How does a nanobody grip a surface where hydrophobic side chains and small alanines lie among charged groups that are already comfortable in water? That is the problem posed by the strands and adjoining loops of this site on a bacterial DUF2283 domain-containing protein. All structures and binding outcomes here come from computation, and none from experiment.

Target sequence: MKFTYDPEADAAYFRLSKTRPQAAVEVREGVILHVTEHDKIVGIEILDAKSRLPIPALMKSPVADGAHSH

Starting nanobody: AVQLQASGGGFVQPGGSLRLSCAASGFTSGIKAMGWFRQAPGKEREFVSAIFWDLGLTYYADSVKGRFTISRDNSKNTVYLQMNSLRAEDTATYYCAASLLTSLFPIFFDYWGQGTQVTVSS

The two are predicted to dock like this:
């Protein structure tokens, strides 16, 4: 599982699988499930993310991807 | 396949305005998002703005909020970016992109235009 945050878009992505998504389902405004066949969830995209998620804590997490560390 | 044609770039003084257009052609029925990214020399490509097709929701980078407005014309599969109050730091190549997924992340945008140059200088 990897976590990526784009500060310009204020969007967060939780990658749950290496499989590329085939479709996206917006379950509510700014909460998007990326899915494949048989409703397998491969990612979660959260928009307006800094108001919804603990972005600083998530960026320090071992699952963070693309986060600054070096 | 989807083709994207971007236009409307140019030279403008600080405080000026430009309007970018991006027309999608080809097999466009699967488009779920269209938007704009930009890249200045020596910098990484960054998100500017996007619009989601199904709900018409719009999103803006913090650096352009209040100055840029994205809009669309469904009859032509065309998006526009009205850029007002332009600054030197807006100078970049602007790329139109389209995605078959509802997403703001560039890795999910499969179709990219050639880019149009915007230069803001005295």
């Amino acid at each position: 599982m990897k976590f990526t945050y784009d500060p310009e878009a204020d969007a967060a992505y939780f990658r749950l699988s290496k499989t590329r998504p085939q479709a996206a389902v917006e379950v509510r405004e700014g909460v998007i499930l990326h899915v494949t066949e048989h409703d397998k969830i491969v990612g979660i995209e959260i928009l307006d993310a800094k108001s919804r998620l603990p972005i600083p804590a998530l960026m320090k997490s071992p699952v963070a991807d693309g986060a600054h560390s070096h | 396949a989807v083709q994207l044609q971007a236009s409307g770039g140019g030279f403008v003084q600080p405080g000026g305005s430009l309007r970018l257009s991006c027309a999608a052609s080809g097999f466009t029925s699967g488009i779920k998002a269209m938007g704009w990214f930009r890249q200045a020399p020596g910098k990484e490509r960054e998100f500017v703005s996007a619009i989601f097709w199904d709900l018409g929701l719009t999103y803006y980078a913090d650096s352009v909020k209040g100055r840029f407005t994205i809009s669309r014309d469904n009859s032509k599969n065309t998006v526009y970016l009205q850029m007002n109050s332009l600054r030197a730091e807006d100078t970049a190549t602007y790329y139109c992109a389209a995605s078959l997924l509802t997403s703001l992340f560039p890795i999910f945008f499969d179709y990219w235009g050639q880019g149009t140059q915007v230069t803001v200088s005295s």

Numbering runs sequentially along each chain, with no antibody scheme. Each variant is built on and compared with the best design so far, called the incumbent.

The edit p.Phe108Asp, in CDR3, is predicted to weaken binding greatly. The binder's Phe108 rests against target Tyr13, Pro21 and His34, whose rings suit an aromatic partner. The aspartate variant has no reliable pose, but a short, charged side chain is presumably a poor substitute for that broad face.

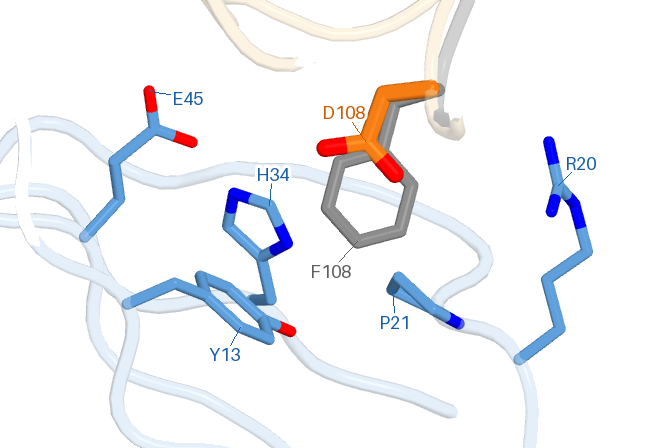
The p.Phe108Asp edit is overlaid on the incumbent's pose, with the old side chain gray, the new one orange, and target residues including Tyr13, Pro21 and His34 blue. In every panel, a dashed line is a polar contact in that particular model; the description keeps to bonds found in a majority of the models.

With p.Ser103Leu, also in CDR3, binding is predicted to weaken sharply. The binder's Ser103 hydrogen-bonds to target Glu45. Leucine is larger and lacks a hydroxyl, and either difference could matter, since the variant cannot be placed with confidence.

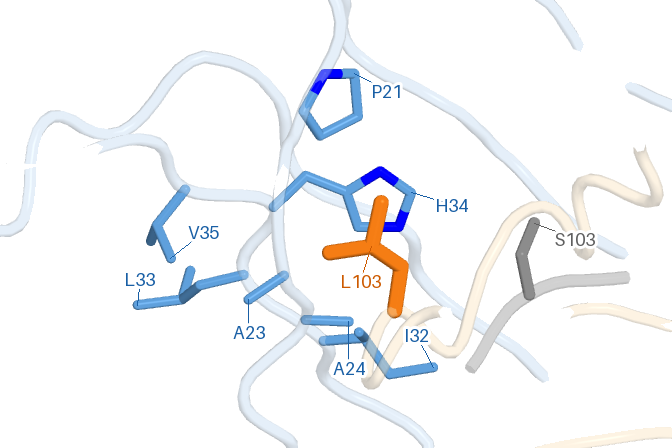
The p.Ser103Leu edit is overlaid on the incumbent's pose near target Ala24, Ile32 and His34.

In CDR2, p.Leu55Phe is predicted to leave binding about the same. The leucine only grazes target Glu26, and the phenylalanine finds no lasting partner. Extra hydrophobic surface apparently has nothing to cover here, and leucine stays.

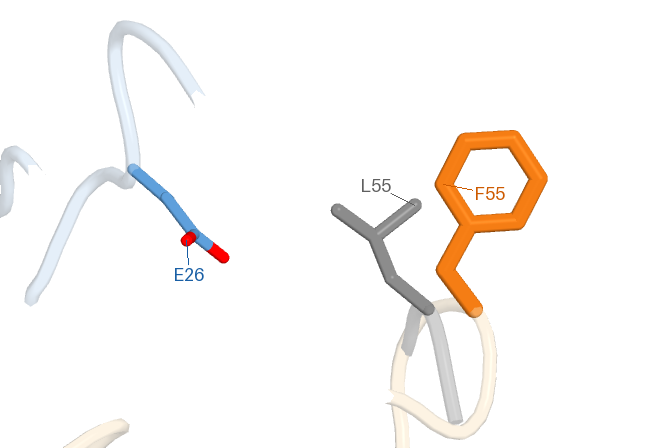
The p.Leu55Phe edit is shown beside target Glu26.

Back in CDR3, p.Phe108Glu is predicted to weaken binding greatly. Glutamate reaches farther than aspartate, yet it too yields no dependable pose. Together these variants suggest that added length cannot make an acid suit the patch formed by target Tyr13, Pro21 and His34.

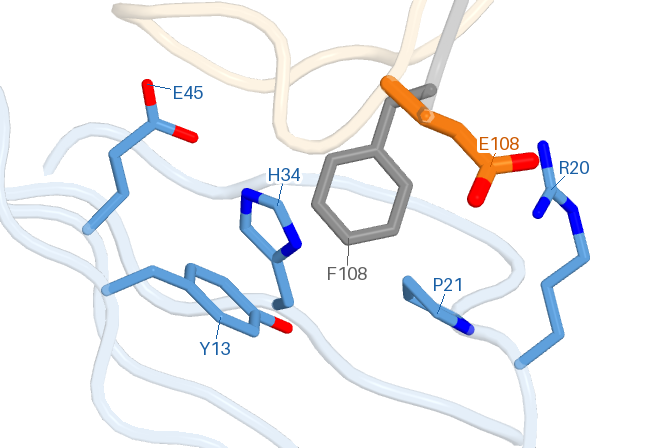
The p.Phe108Glu edit is overlaid on the incumbent's pose near target Tyr13, Pro21 and His34.

The variant p.Ser103Lys is predicted to weaken binding severely. On paper, lysine could replace the serine's hydrogen bond to target Glu45 with a salt bridge, but no convincing complex emerges. A likely lesson is that complementary charge helps only when the side chain also fits.

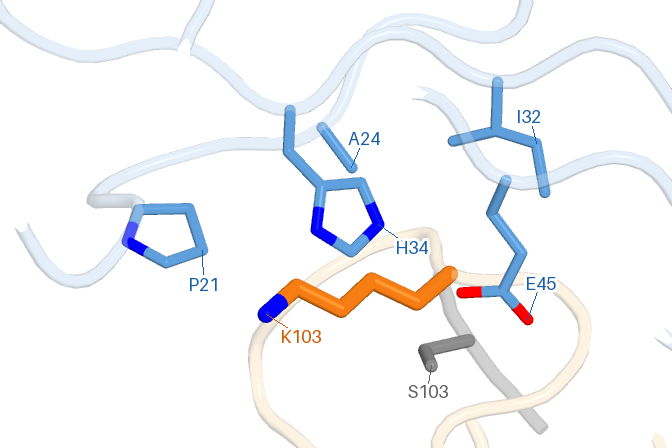
The p.Ser103Lys edit is overlaid on the incumbent's pose near target Ile32, His34 and Glu45.

For p.Leu101Glu, in CDR3, the prediction is much weaker binding. The binder's Leu101 lies against target Pro21, Ala23 and Ala24, whose side chains offer nothing to a carboxylate. The variant's pose is uncertain, but the cost of stripping water from a charge is a plausible cause.

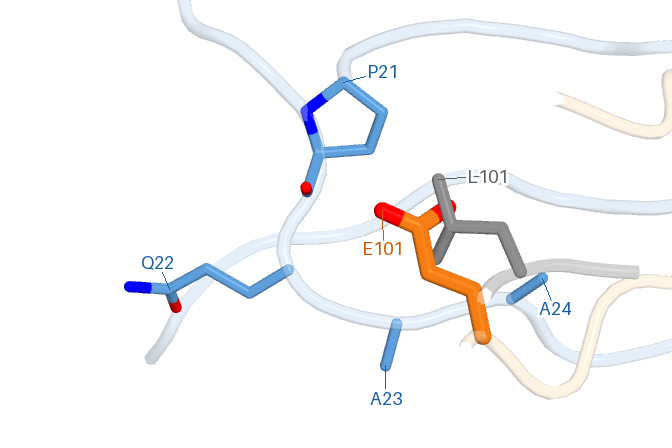
The p.Leu101Glu edit is overlaid on the incumbent's pose beside target Pro21 through Ala24.

The CDR3 edit p.Ile107Gln is predicted to strengthen binding, and this variant becomes the incumbent. Either residue hydrogen-bonds to target Arg20 through its backbone. In the binder's framework, Asp62 gains a backbone-to-backbone hydrogen bond with target Glu8, while Phe47 stops touching that glutamate. A polar side chain may suit a position with no packing role, although the local contacts do not explain the gain.

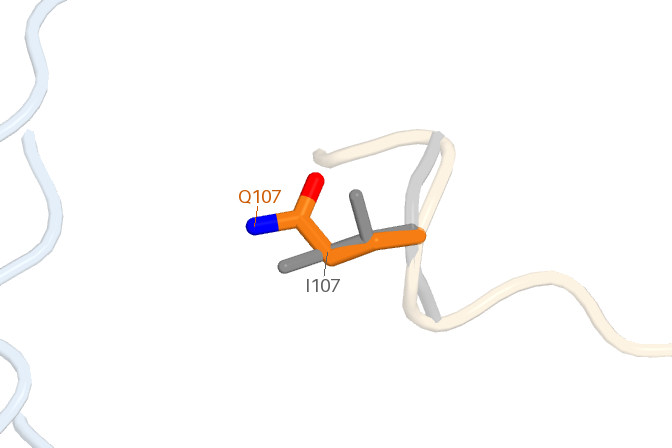
The p.Ile107Gln edit is shown with no target residue close enough to draw.

Together, p.Ser103Ile + p.Leu104Trp are predicted to weaken binding greatly. In the incumbent, Ser103 and the backbone of Leu104 hydrogen-bond to target Glu45, and the leucine side chain meets target Leu47. Added bulk may disrupt this arrangement, but the variant has no trustworthy pose, and neither edit can be blamed alone.

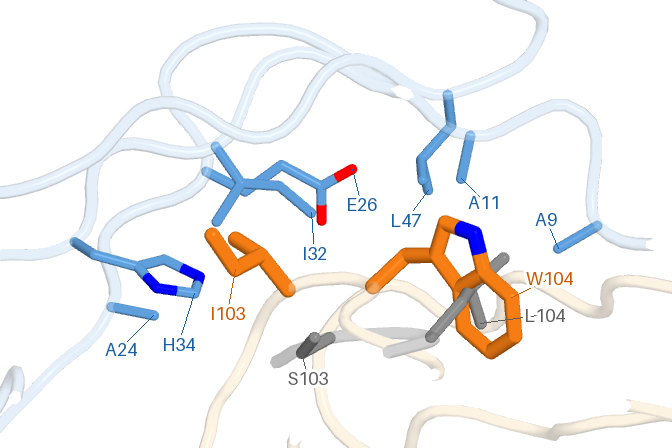
The p.Ser103Ile + p.Leu104Trp edits are overlaid on the incumbent's pose near target Ala9, Ile32, His34 and Leu47.

In CDR2, p.Leu57Lys is predicted to strengthen binding and is carried forward. The leucine leans on target Glu29, whereas the lysine forms a salt bridge with target Glu26. A flexible, positive side chain plausibly suits this acidic stretch, even though binder Phe52 loses its contact with target Ile32.

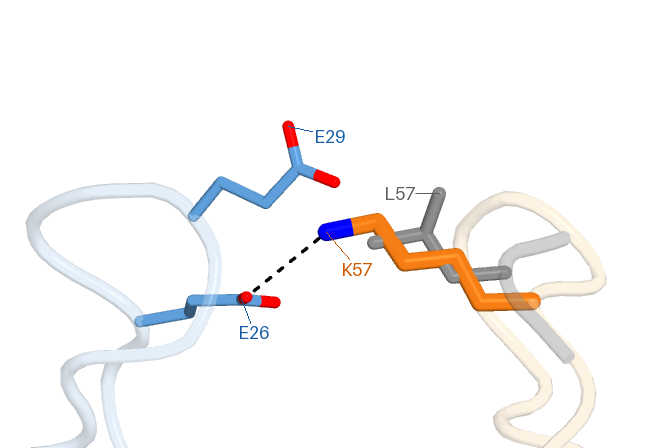
The p.Leu57Lys edit is shown with target Glu26 and Glu29.

With p.Phe105Tyr, in CDR3, binding is predicted to weaken sharply. The binder's Phe105 nestles among target Thr4, Asp6, Ala11, Ala12, Tyr13 and Glu45. Tyrosine keeps most of that packing and adds hydrogen bonds to the Thr4 side chain and the target backbone at Thr4, Asp6, Ala11 and Tyr13. Binder Phe47 and Phe52 regain target Glu8 and Ile32, respectively, while binder Asp62 loses its backbone bond to Glu8. These contacts do not account for so large a drop. Perhaps the pocket is too snug for a hydroxyl, or the new bonds fail to repay its removal from water.

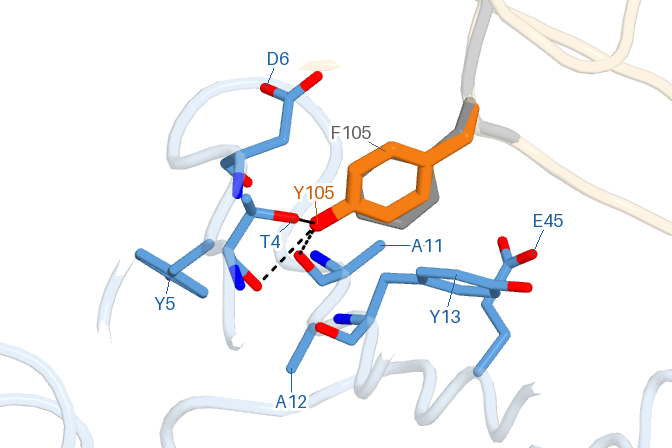
The p.Phe105Tyr edit is shown among target Thr4, Asp6, Ala11, Ala12 and Tyr13.

The CDR3 edit p.Thr102Ser makes no appreciable difference to predicted binding. Threonine brushes target Ala24, Ile32, His34 and Glu45, and serine brushes the same residues except His34. The methyl group seems to contribute little, and the incumbent stands.

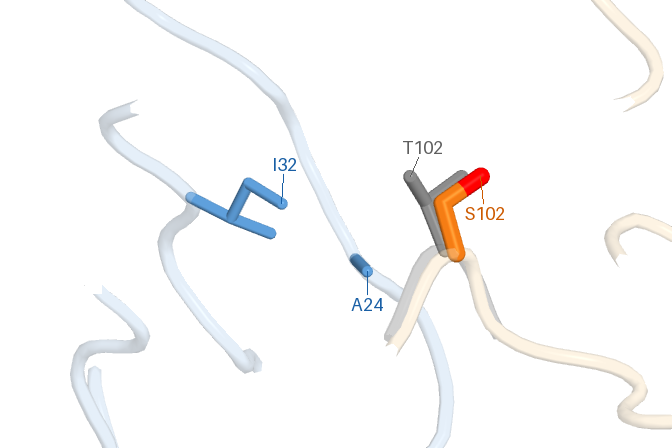
The p.Thr102Ser edit is shown near target Ala24 and Ile32.

Next door, p.Ser103Tyr is predicted to weaken binding greatly. Tyrosine retains a hydroxyl but holds it much farther out than the serine that bonds to target Glu45, and no reliable pose results. Read alongside leucine and lysine, this suggests that the position needs a small side chain.

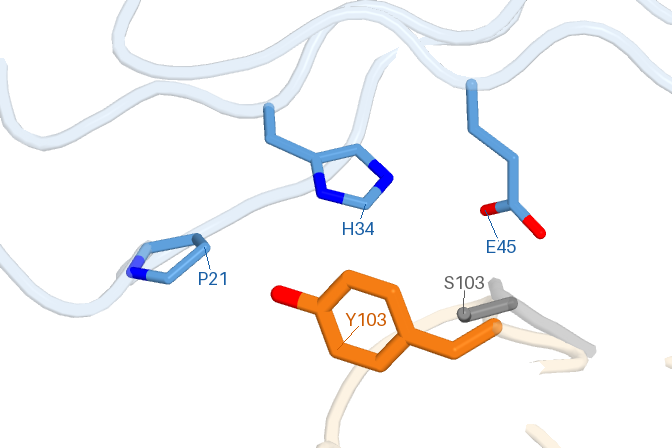
The p.Ser103Tyr edit is shown with target Pro21, His34 and Glu45.

For p.Phe105Trp, the prediction is far weaker binding. Tryptophan keeps the phenylalanine's partners and also reaches target Tyr5, while binder Phe52 regains target Ile32. Nothing in those contacts explains the loss, though the larger ring may strain the fit. Touching more of the target need not improve a design.

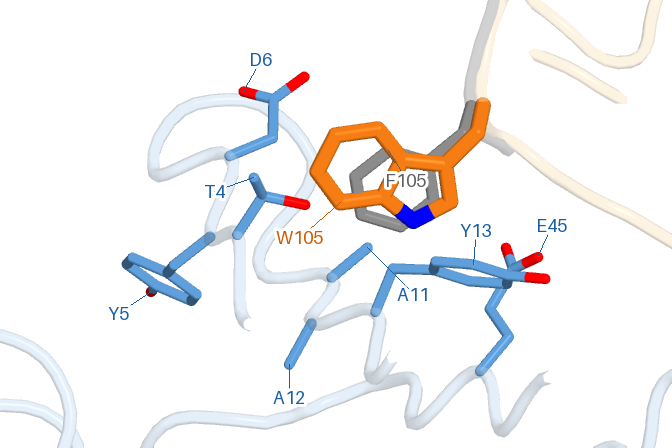
The p.Phe105Trp edit is shown among target Thr4, Tyr5, Asp6, Ala11 and Tyr13.

At the same position, p.Phe105Lys is predicted to weaken binding severely. Although target Glu45 is nearby, the variant cannot be confidently positioned. A flexible, charged chain probably cannot reproduce the flat ring's packing against target Ala11, Ala12 and Tyr13.

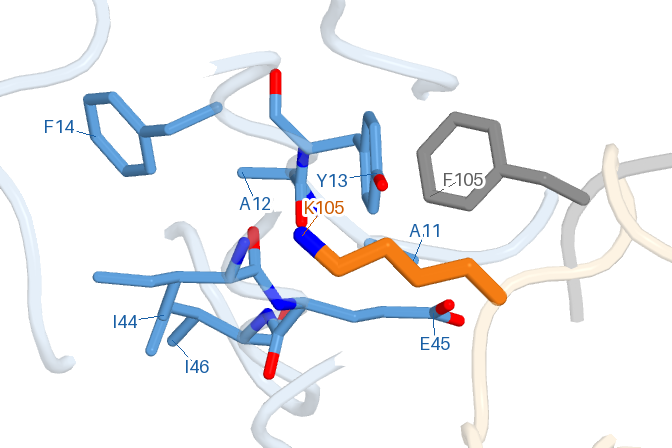
The p.Phe105Lys edit is overlaid on the incumbent's pose near target Ala11, Ala12, Tyr13 and Glu45.

In CDR2, p.Tyr59Phe is predicted to leave binding essentially unchanged. Both rings lie against target Leu47, so the hydroxyl appears dispensable. Binder Phe47 and Phe52 pick up target Glu8 and Ile32, respectively, and binder Asp62 gives up its backbone bond to Glu8. The incumbent keeps tyrosine.

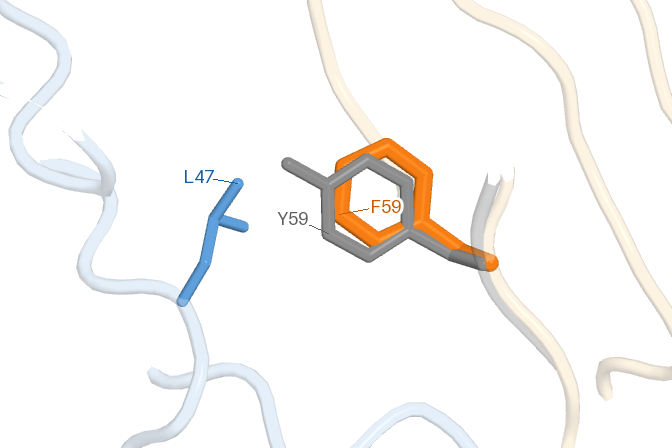
The p.Tyr59Phe edit is shown beside target Leu47.

The pair p.Leu55Ser + p.Phe109Tyr, in CDR2 and CDR3, is predicted to strengthen binding, and both edits enter the incumbent. Neither position holds a steady contact with the target before or after. Elsewhere, binder Phe52 regains target Ile32, and binder Lys57 leaves its salt bridge with target Glu26 to settle against Glu29. Both edits add polarity and may act indirectly on the loops, but their contributions cannot be separated.

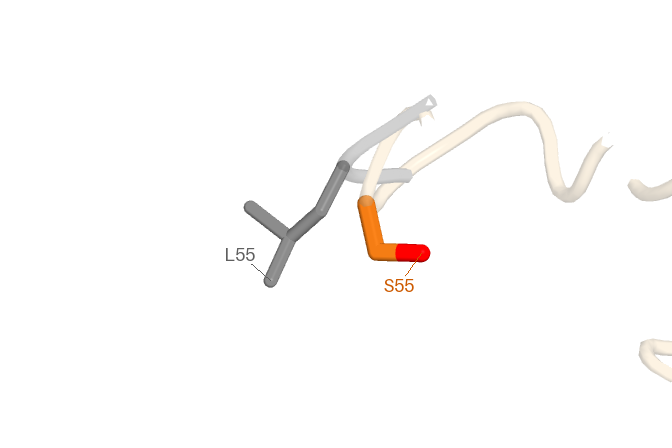
The p.Leu55Ser edit is shown with no target residue near enough to draw.

Combining p.Leu101Phe + p.Phe105Tyr is predicted to weaken binding greatly. Binder Phe101 keeps the leucine's contacts with target Pro21, Ala23 and Ala24 and adds Gln22. Binder Tyr105 retains the ring's packing and hydrogen-bonds to the target backbone at Thr4, Ala11 and Tyr13. The tyrosine is the likelier cause, given its earlier result alone, and the effect of Phe101 remains unknown.

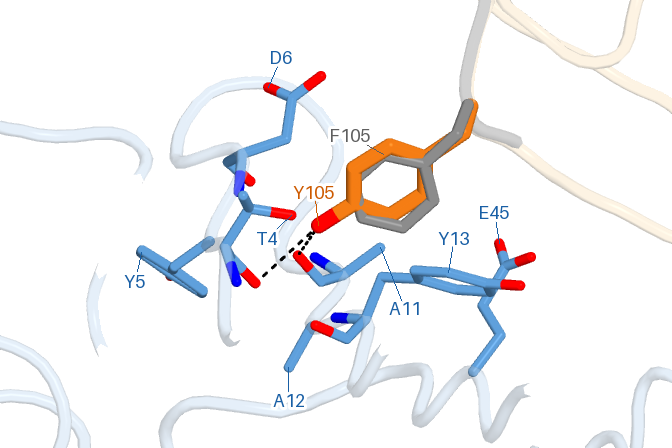
The p.Phe105Tyr edit of this pair is shown among target Thr4, Ala11, Tyr13 and Glu45.

With p.Lys57His, predicted binding stays about level, and lysine is retained. In this incumbent, Lys57 both lies against target Glu29 and forms a salt bridge with it. Histidine keeps only the packing, which suggests that a polar residue can serve here without a full ion pair.

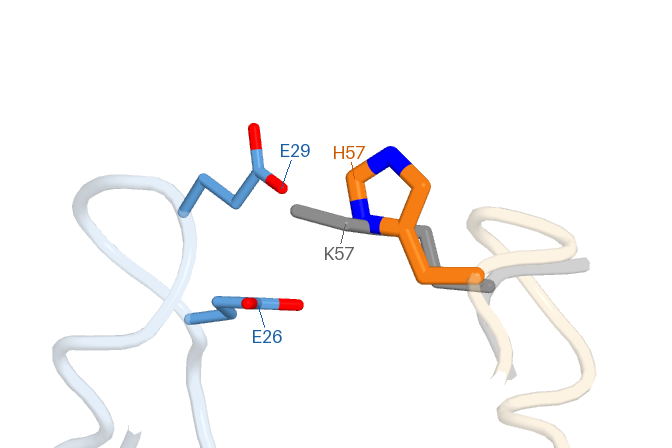
The p.Lys57His edit is shown with target Glu26 and Glu29.

The best design overall carries p.Leu55Ser + p.Leu57Lys + p.Ile107Gln + p.Phe109Tyr. It is predicted to bind far more strongly than the start, and its interface is modelled with confidence.

Final nanobody: AVQLQASGGGFVQPGGSLRLSCAASGFTSGIKAMGWFRQAPGKEREFVSAIFWDSGKTYYADSVKGRFTISRDNSKNTVYLQMNSLRAEDTATYYCAASLLTSLFPQFYDYWGQGTQVTVSS

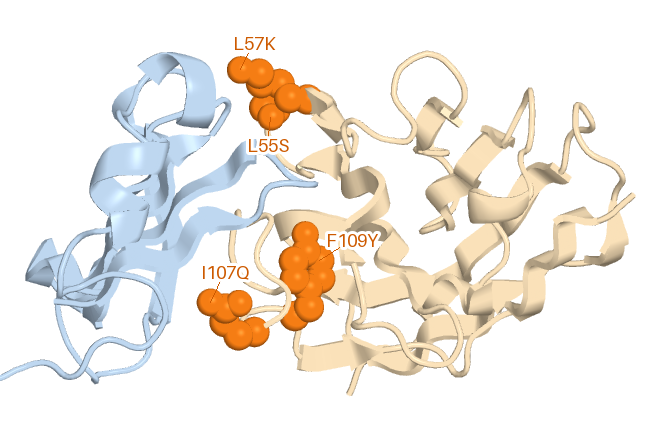
The final complex shows the target in pale blue and the binder in pale orange, with side chains that differ from the start as orange spheres.

The predictions favor a binder whose CDR3 fits the target closely. Binder Leu101 covers target Pro21, Ala23 and Ala24, and binder Phe108 meets target Tyr13, Pro21 and His34. A small Ser103 and the backbone of Leu104 bond to target Glu45, while position 105 prefers phenylalanine even to its aromatic relatives. Around this core, binder Phe52 and Tyr59 cover target Leu47, and binder Asp62 and Asp110 pair with target Lys50 and Arg20, respectively, although no edit tests those salt bridges.

At the margins, the predictions favor polar side chains on the binder: lysine or histidine at 57 beside the target's glutamates, glutamine at 107, and Ser55 together with Tyr109. They argue against acids at 101 or 108, bulky residues at 103, and a hydroxyl, a larger ring or a positive charge at 105.